# Mutations in a minibinder against the Ig-like domain of a striated muscle kinase

The target was an Ig-like domain of mouse striated muscle-specific serine/threonine-protein kinase.

Target sequence: PLFTRLLEDVEVLEGRAARLDCKISGTPPPSVTWTHFGHPVNEGDNLRLRQDGGLHSLHIARVGSEDEGLYEVSATNTHGQAHCSAQLY

Starting binder sequence: SRRRRERRERQFRQFLENLGNLAELPPTEEGKEEFKRILREIVENAAEPGLEDPEGNVLSKAEIARILFRRAGSAHFSPEEQQALVRKFQ

This is the structural model for those sequences.
């Protein structure tokens, strides 16, 4: 798999919404995981993962201090693995 | 500043590492067409917000395309084909 748009660092005021986006291409369609400081993210009312075709997004409705830091997205299919990372601050 | 330089270097490194998977496309006509489609998308996305090299120079779309071909495209395209495709980004 391959990133056709890499994650970019974002700066967000506490209490505001944040979004991390990337685009991933691959055949077969890859499995995608998101981590925060190496730990799988937990979806809930405040953090949601979305996919629209090749577009993969992580949405935070209200950024708290615990949401800051390094996010990584990893994509895996039968042909290999790709990843990229970005800071939220 | 130091933080800006570190971001620039990380972004460029991630860009180069990502290209390894593109080189694995088969050298068939279908693989060459897929290479071209992906190349166009990568070049346009990297030029916004403006990918910088390690020296801090903002890379044009043509320069980004040349890097892609050098790193991933030599098995798929002749030097003449590479030059023709790069010109489309100028």
């Amino acid at each position: 798999p391959l990133f056709t748009r890499l994650l970019e660092d974002v700066e967000v005021l506490e209490g505001r919404a944040a979004r991390l986006d990337c685009k991933i291409s691959g055949t077969p369609p890859p499995s995608v995981t998101w981590t925060h400081f190496g730990h799988p993210v937990n979806e809930g009312d405040n953090l949601r993962l979305r996919q629209d075709g090749g577009l993969h997004s992580l949405h935070i409705a209200r950024v708290g201090s615990e949401d800051e830091g390094l996010y990584e997205v990893s994509a895996t299919n039968t042909h290999g693995q790709a990843h990229c990372s970005a800071q939220l601050y | 500043s130091r933080r800006r330089r570190e971001r620039r270097e990380r972004q460029f490194r991630q860009f180069l590492e990502n290209l390894g998977n593109l080189a694995e496309l088969p050298p068939t006509e279908e693989g060459k067409e897929e290479f071209k489609r992906i190349l166009r998308e990568i070049v346009e996305n990297a030029a916004e917000p403006g990918l910088e090299d390690p020296e801090g120079n903002v890379l044009s779309k043509a320069e980004i395309a040349r890097i892609l071909f050098r790193r991933a495209g030599s098995a798929h395209f002749s030097p003449e084909e590479q030059q023709a495709l790069v010109r489309k980004f100028q």

All structures and binding effects described here were computed predictions, not measurements.

## R37->Y

The first mutation was in helix 2 of the binder, where R37 only grazed target S25. Relative to the starting design, R37->Y made an equivalent binder in the prediction. The tyrosine found no lasting contact, suggesting that this position contributed little. The starting design remained the parent, the best design so far and the basis for the next variant.

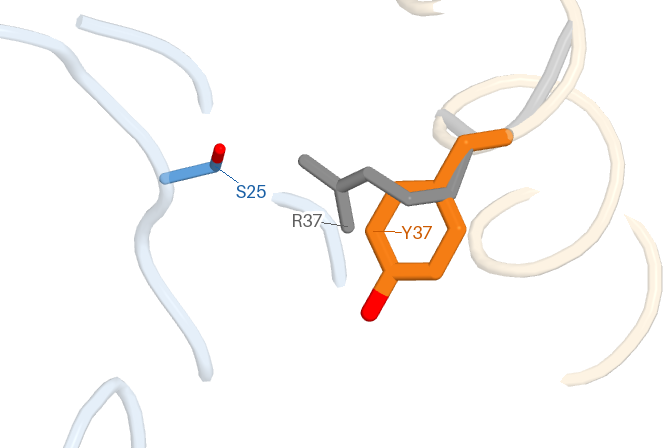
R37->Y is shown near target S25, with the old side chain gray, the new one orange and target residues blue. Each close-up shows one of several predicted models, with close polar atoms joined by dashes; a bond that most other predictions lack is treated as absent in the text.

## Q14->E and E34->R

Binder Q14, in helix 1, rested against target C84 and hydrogen-bonded to S85, including its backbone. Binder E34, in helix 2, brushed target S25. The variant carrying Q14->E and E34->R was predicted to perform on par with the parent, which was retained.

Binder E14 kept the hydrogen bonds and lay against both C84 and S85, probably because glutamate closely resembles glutamine in shape. Binder R34 only skimmed target S25 and T27. New contacts from binder R10 to target S85 and binder F15 to target L6 brought no evident benefit.

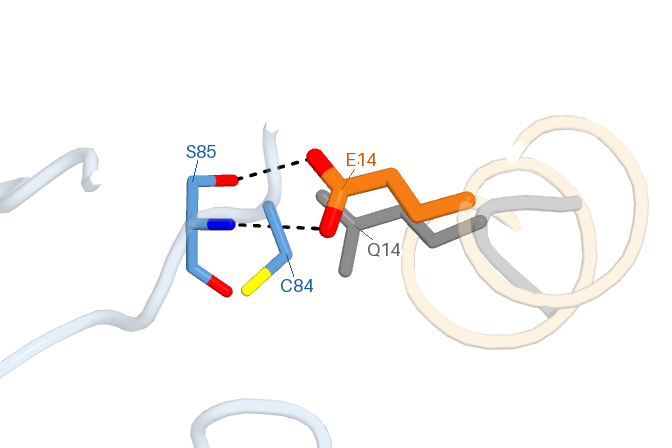
Q14->E is shown with target C84 and S85.

## N21->R and I38->L

In helix 1, binder N21 lay against target P1 and L2 and hydrogen-bonded to the P1 backbone. Binder I38 met the same L2 from helix 2. With N21->R and I38->L in the binder, predicted affinity fell sharply, and the pair was dropped. No reliable bound arrangement emerged. A long arginine may have been unable to replace the short asparagine's hydrogen bond, but this variant could not separate the two mutations.

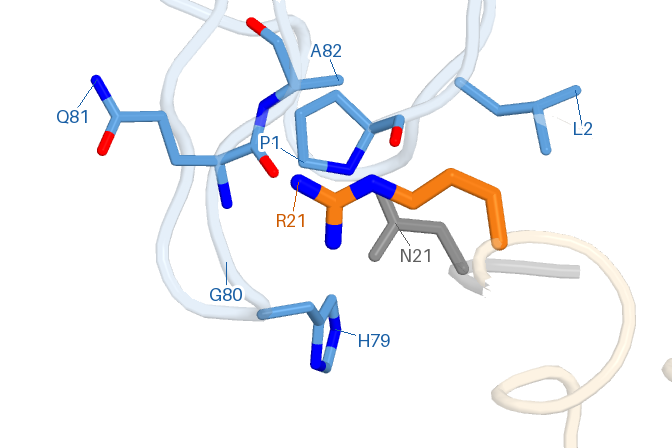
N21->R is overlaid on the parent's pose beside target P1, L2, H79, G80, Q81 and A82.

## Q14->E and N21->L

This variant changed two helix 1 residues that hydrogen-bonded to target backbone, Q14 at S85 and N21 at P1. Upon Q14->E and N21->L, the complex was predicted to form less readily, so the parent stayed. The new contacts were uncertain. Since Q14->E had been tolerated earlier, suspicion fell on N21->L, as a leucine side chain cannot form hydrogen bonds.

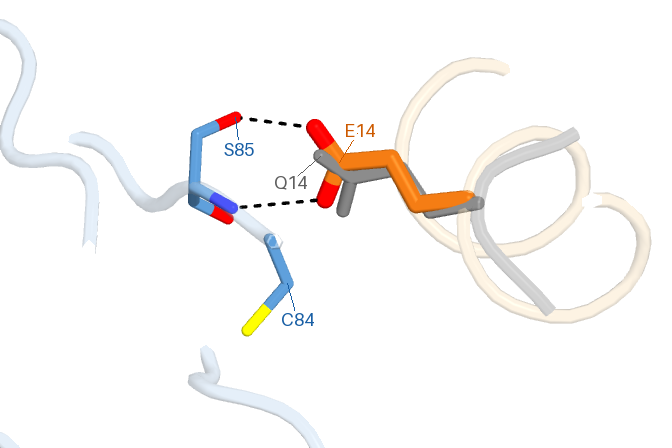
Q14->E appears beside target C84 and S85.

## R10->W

Binder R10, in helix 1, formed a salt bridge with target D9 and a hydrogen bond to the target's S85 backbone. Compared with the parent, R10->W gave a poorer predicted binder and was set aside. Its position on the target was unresolved. Tryptophan is bulky and uncharged, so losing the salt bridge was a plausible cause.

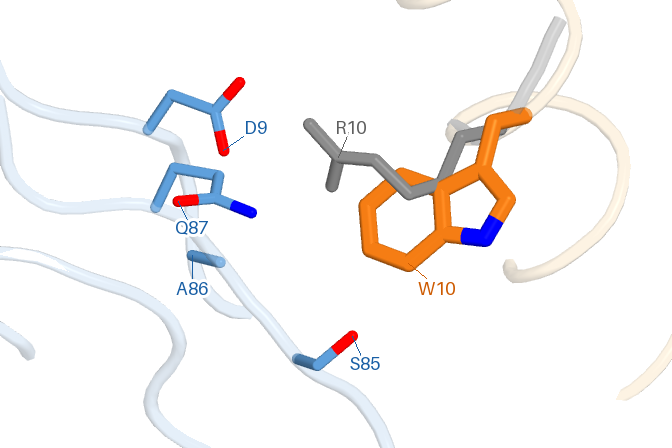
R10->W is shown with target D9, S85, A86 and Q87.

## F15->V

Binder F15, also in helix 1, made only glancing contact with target L6. The F15->V variant performed worse than the parent in the prediction and was not kept. It had no dependable placement, and so slight an original contact did not explain the loss. Valine, smaller and less suited to helices, may have weakened the binder's own structure.

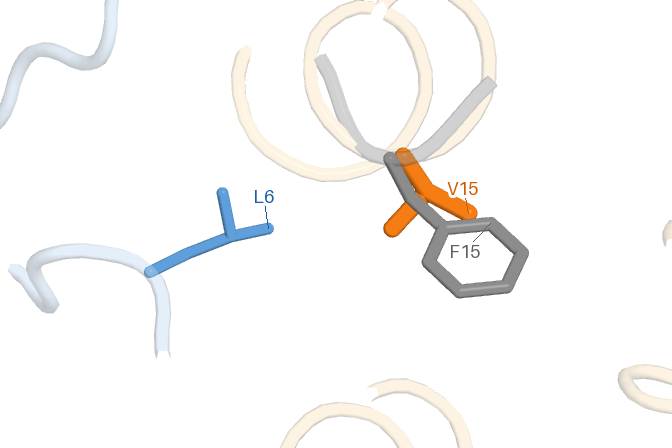
F15->V appears next to target L6.

## E24->R and I38->L

Binder E24, in helix 1, just reached target H79, while binder I38 sat against target L2. When E24->R and I38->L went in together, predicted affinity held, and the parent was unchanged.

Binder R24 only grazed target P1 and H79, and L38 preserved the contact with target L2. Elsewhere, binder F15 and N45 settled against target L6 and T4, respectively, while binder R7 lost its salt bridge to target D9. These gains and losses may have balanced out.

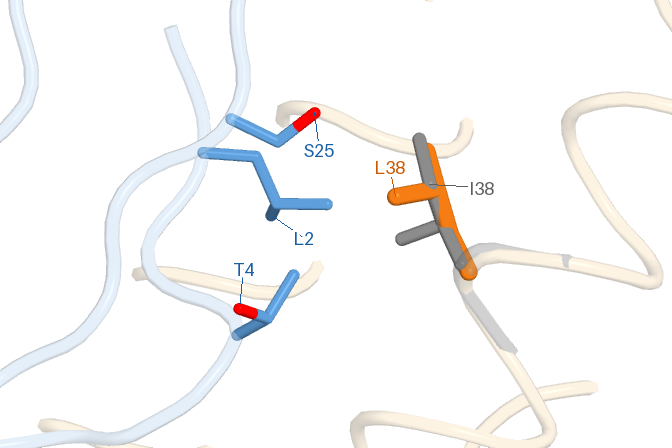
I38->L is shown with target L2, T4 and S25.

## E24->D

Binder E24, with its marginal contact to target H79, was next shortened without a change of charge. After E24->D, the complex was expected to form as readily as before, and the parent was retained. Aspartate made no persistent target contact. Together with the arginine variant, this suggested that position 24 mattered little to the interface.

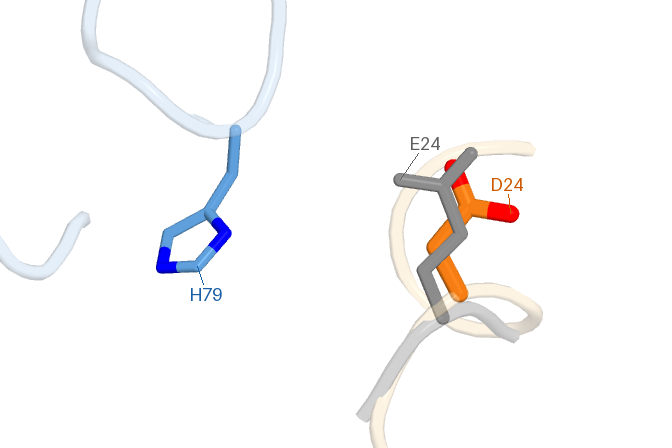
E24->D appears near target H79.

## N18->R

Binder N18, in helix 1, nestled among target L2, F3 and L6 and hydrogen-bonded to the F3 backbone. Relative to the parent, N18->R produced a far poorer predicted binder and was discarded. The variant could not be placed with confidence. Arginine was probably too large for a site where asparagine both fitted closely and satisfied a backbone polar group.

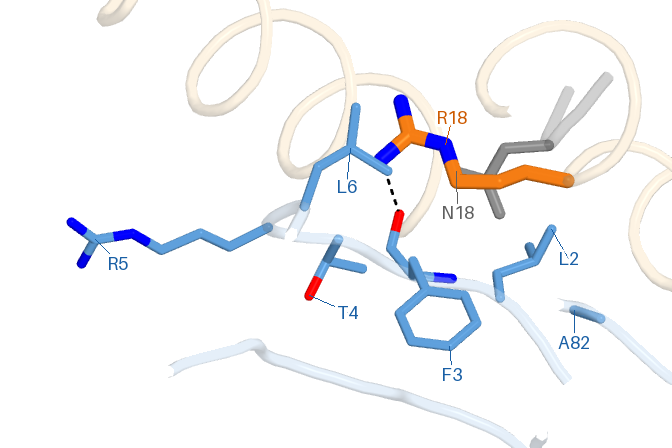
N18->R is shown among target L2, F3, T4, R5, L6 and A82.

## P49->Q

In helix 2, binder P49 leaned on target E8. The P49->Q variant was predicted to perform far better against the target, and it became the new parent.

Q49 lay against target R5 and E8 and hydrogen-bonded to the L6 backbone. Binder E48 also gained a salt bridge with target R5, and binder E41 gained close contact with target K23. Glutamine's amide offers hydrogen bonding that proline's ring cannot, and removing the rigid ring may also have let the helix sit more favorably.

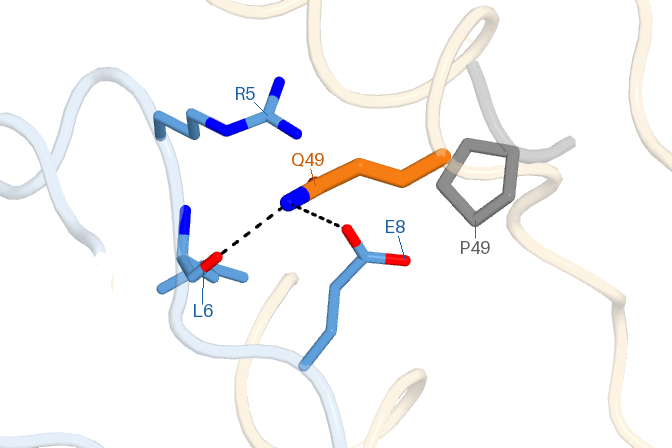
P49->Q is shown with target R5, L6 and E8.

## Q49->E

The binder's new Q49, which touched target R5, L6 and E8, was then exchanged for its acidic counterpart. With Q49->E, computed affinity dropped steeply, so glutamine stayed.

E49 still contacted target R5 and E8 and even formed a salt bridge with R5. However, it lost the hydrogen bond to the L6 backbone and placed negative charge close to E8. Charged glutamate cannot donate a hydrogen bond, and that loss, combined with repulsion, likely outweighed the new bridge.

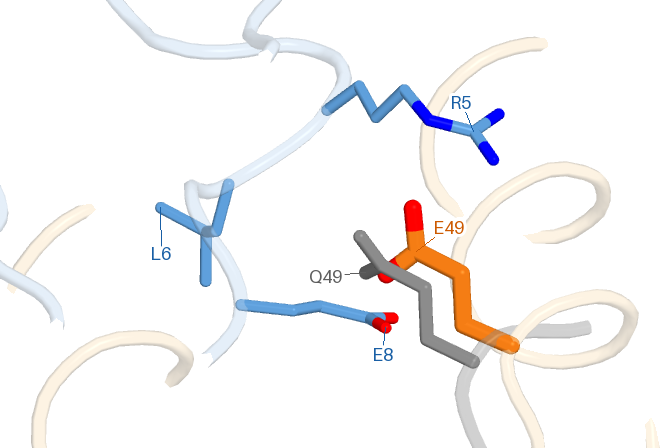
Q49->E appears beside target R5, L6 and E8.

## E41->R and N45->D

In helix 2, binder E41 lay against target T4 and K23, hydrogen-bonding to the first and forming a salt bridge with the second. Binder N45 hydrogen-bonded to the T4 backbone and touched target R5. Upon E41->R and N45->D, the modeled complex formed much less readily, and neither mutation was kept.

R41 retained only its packing against T4. D45 gained a salt bridge to R5 but lost the backbone bond, while binder I42 picked up target L2. Losing the K23 bridge and the T4 hydrogen bonds probably dominated, although each mutation's share was unknown.

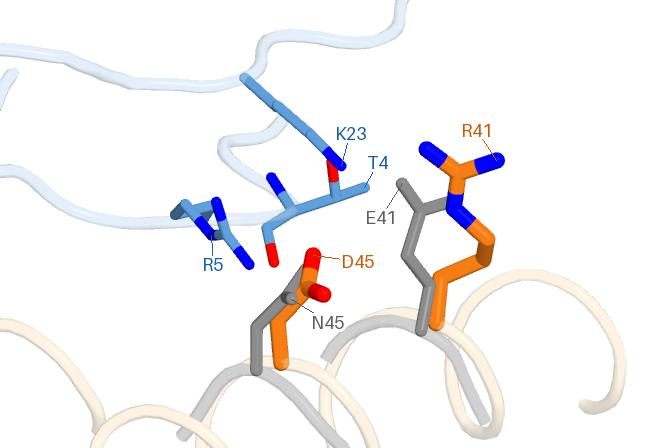
E41->R and N45->D are shown with target T4, R5 and K23.

## I38->L

Binder I38, which contacted target L2, was now mutated alone. Relative to the parent, I38->L made a better predicted binder, and it was carried forward with Q49.

L38 still rested on target L2, and binder N18 and I42 gained packing there. Binder R37 added a hydrogen bond to target S25, while binder N21 lost its packing against target P1. Leucine's different branching may have improved the fit around L2. Its earlier appearances, without a gain, had involved a second mutation and a parent containing P49, so the benefit seemed to depend on context.

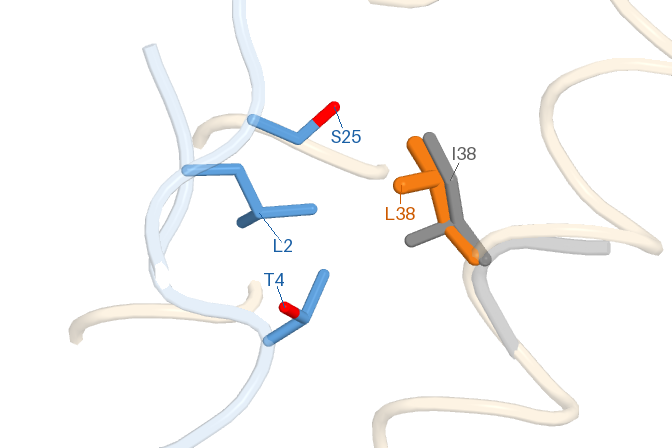
I38->L appears with target L2, T4 and S25.

## E48->P

Binder E48, in helix 2, held a salt bridge to target R5. The E48->P variant was predicted to perform far worse than the parent and was rejected. Proline made no stable target contact, binder Q49 lost its packing against R5, and binder R37 lost its bond to target S25. Besides removing the charge, proline may have distorted the helix that positioned Q49.

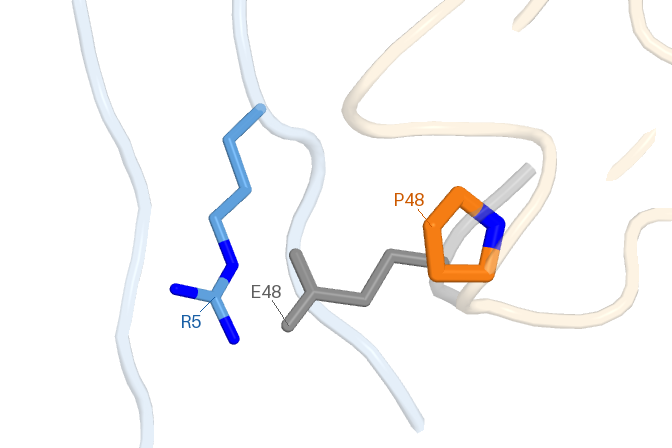
E48->P is shown beside target R5.

## Q14->E

Binder Q14, still contacting target C84 and S85, was this time changed by itself. With Q14->E in place, expected affinity held steady, and the parent kept glutamine. E14 preserved the hydrogen bonds and added packing against S85. Binder R10 gained a bond to S85, while binder N18 lost packing against target L6. The site appeared to accept either an amide or an acid of this length.

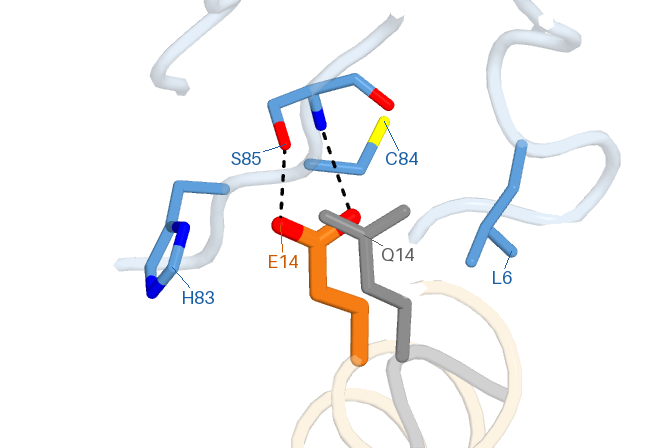
Q14->E is shown with target L6, H83, C84 and S85.

## E48->D

Binder E48, the salt-bridge partner of target R5, was shortened by one carbon. Following E48->D, the complex was predicted to form just as readily, and E48 remained in the parent. Aspartate kept the bridge. Set beside the proline result, this suggested that an acidic residue suited the position and that its exact length mattered little.

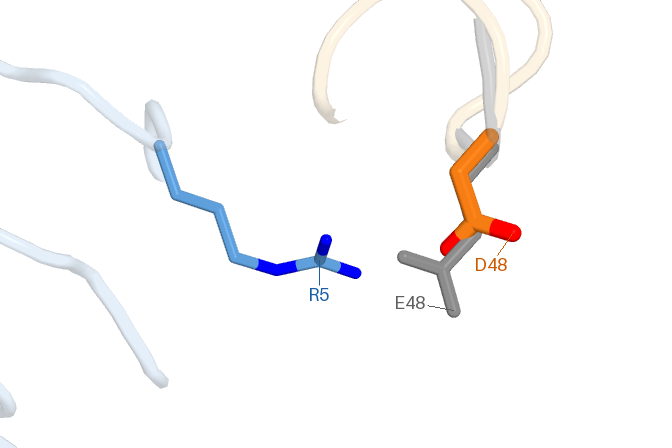
E48->D appears next to target R5.

## R3->F

Near the beginning of helix 1, binder R3 lay against target Y89. Compared with the parent, R3->F yielded an equivalent predicted binder and was not adopted. Phenylalanine also rested on Y89, so either long or aromatic side-chain surface seemed adequate here.

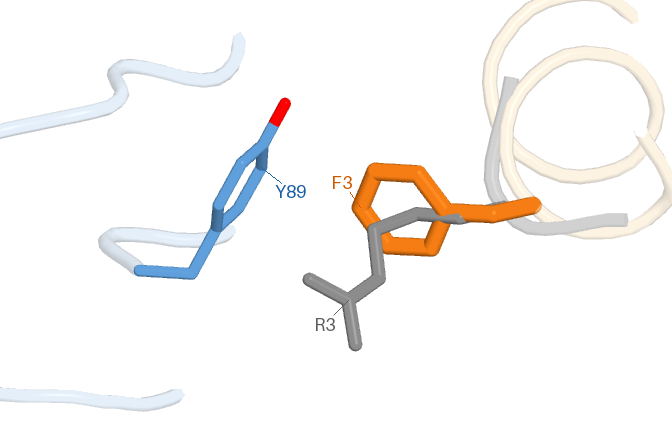
R3->F is shown with target Y89.

## L19->V and L68->I

Neither binder L19, in helix 1, nor binder L68, in helix 3, had a consistent target contact. The variant with L19->V and L68->I performed better than the parent in the prediction, and both mutations were kept.

V19 only brushed target L2, and I68 made no lasting contact. Binder R10 gained a hydrogen bond to the target's S85 backbone, while binder R37 lost its bond to target S25. These contacts did not readily explain the gain. A shift in the binder's internal packing was possible, but neither mutation could be credited alone.

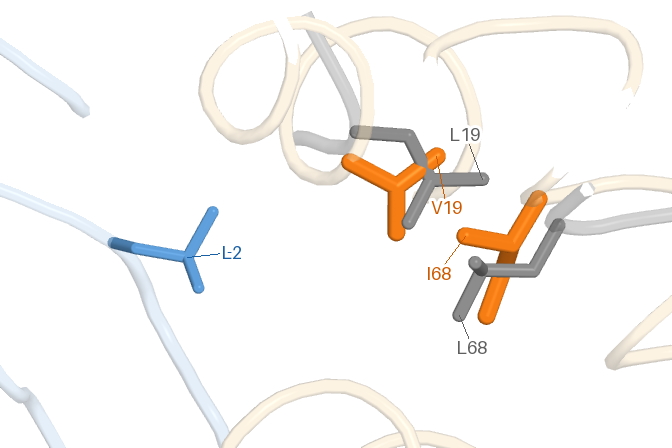
L19->V and L68->I are shown with target L2.

## The resulting design and what the target favored

The best design combined L19->V, I38->L, P49->Q and L68->I. It was predicted to bind far better than the starting design, with a confidently modeled interface.

Final binder sequence: SRRRRERRERQFRQFLENVGNLAELPPTEEGKEEFKRLLREIVENAAEQGLEDPEGNVLSKAEIARIIFRRAGSAHFSPEEQQALVRKFQ

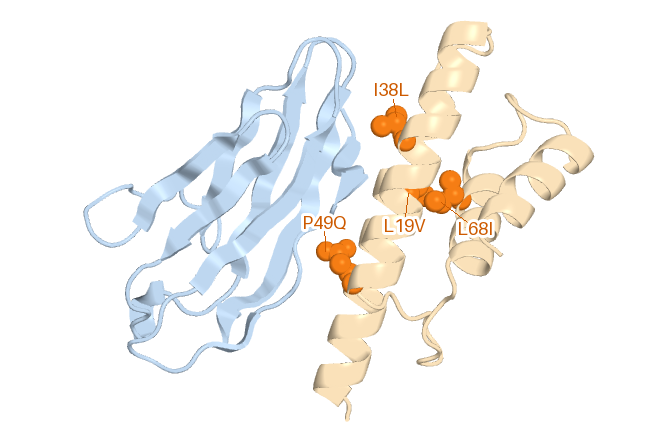
The whole final complex is shown with the target pale blue, the binder pale orange and the side chains that differ from the start as orange spheres.

The predictions favored polar side chains that reached the target's backbone: binder Q14 to target S85, N18 to F3, N21 to P1, N45 to T4 and Q49 to L6. Neutral amides suited these positions, although position 14 also accepted glutamate. Hydrophobic binder residues completed the fit, with L22, L38 and I42 around target L2 and F15 against target L6. Complementary charges paired binder R10 with target D9, E41 with K23, and E48 or D48 with R5.

Binder positions 3, 24, 34 and 37 tolerated the substitutions tried. The predictions disfavored tryptophan at 10, valine at 15, arginine at 18, proline at 48 or 49, and glutamate at 49 beside target E8. They also disfavored the paired mutations that replaced binder N21, or E41 and N45. In both variants that gained a salt bridge to target R5 while giving up a backbone hydrogen bond, predicted binding was much weaker, which argued for preserving those hydrogen bonds before adding charge.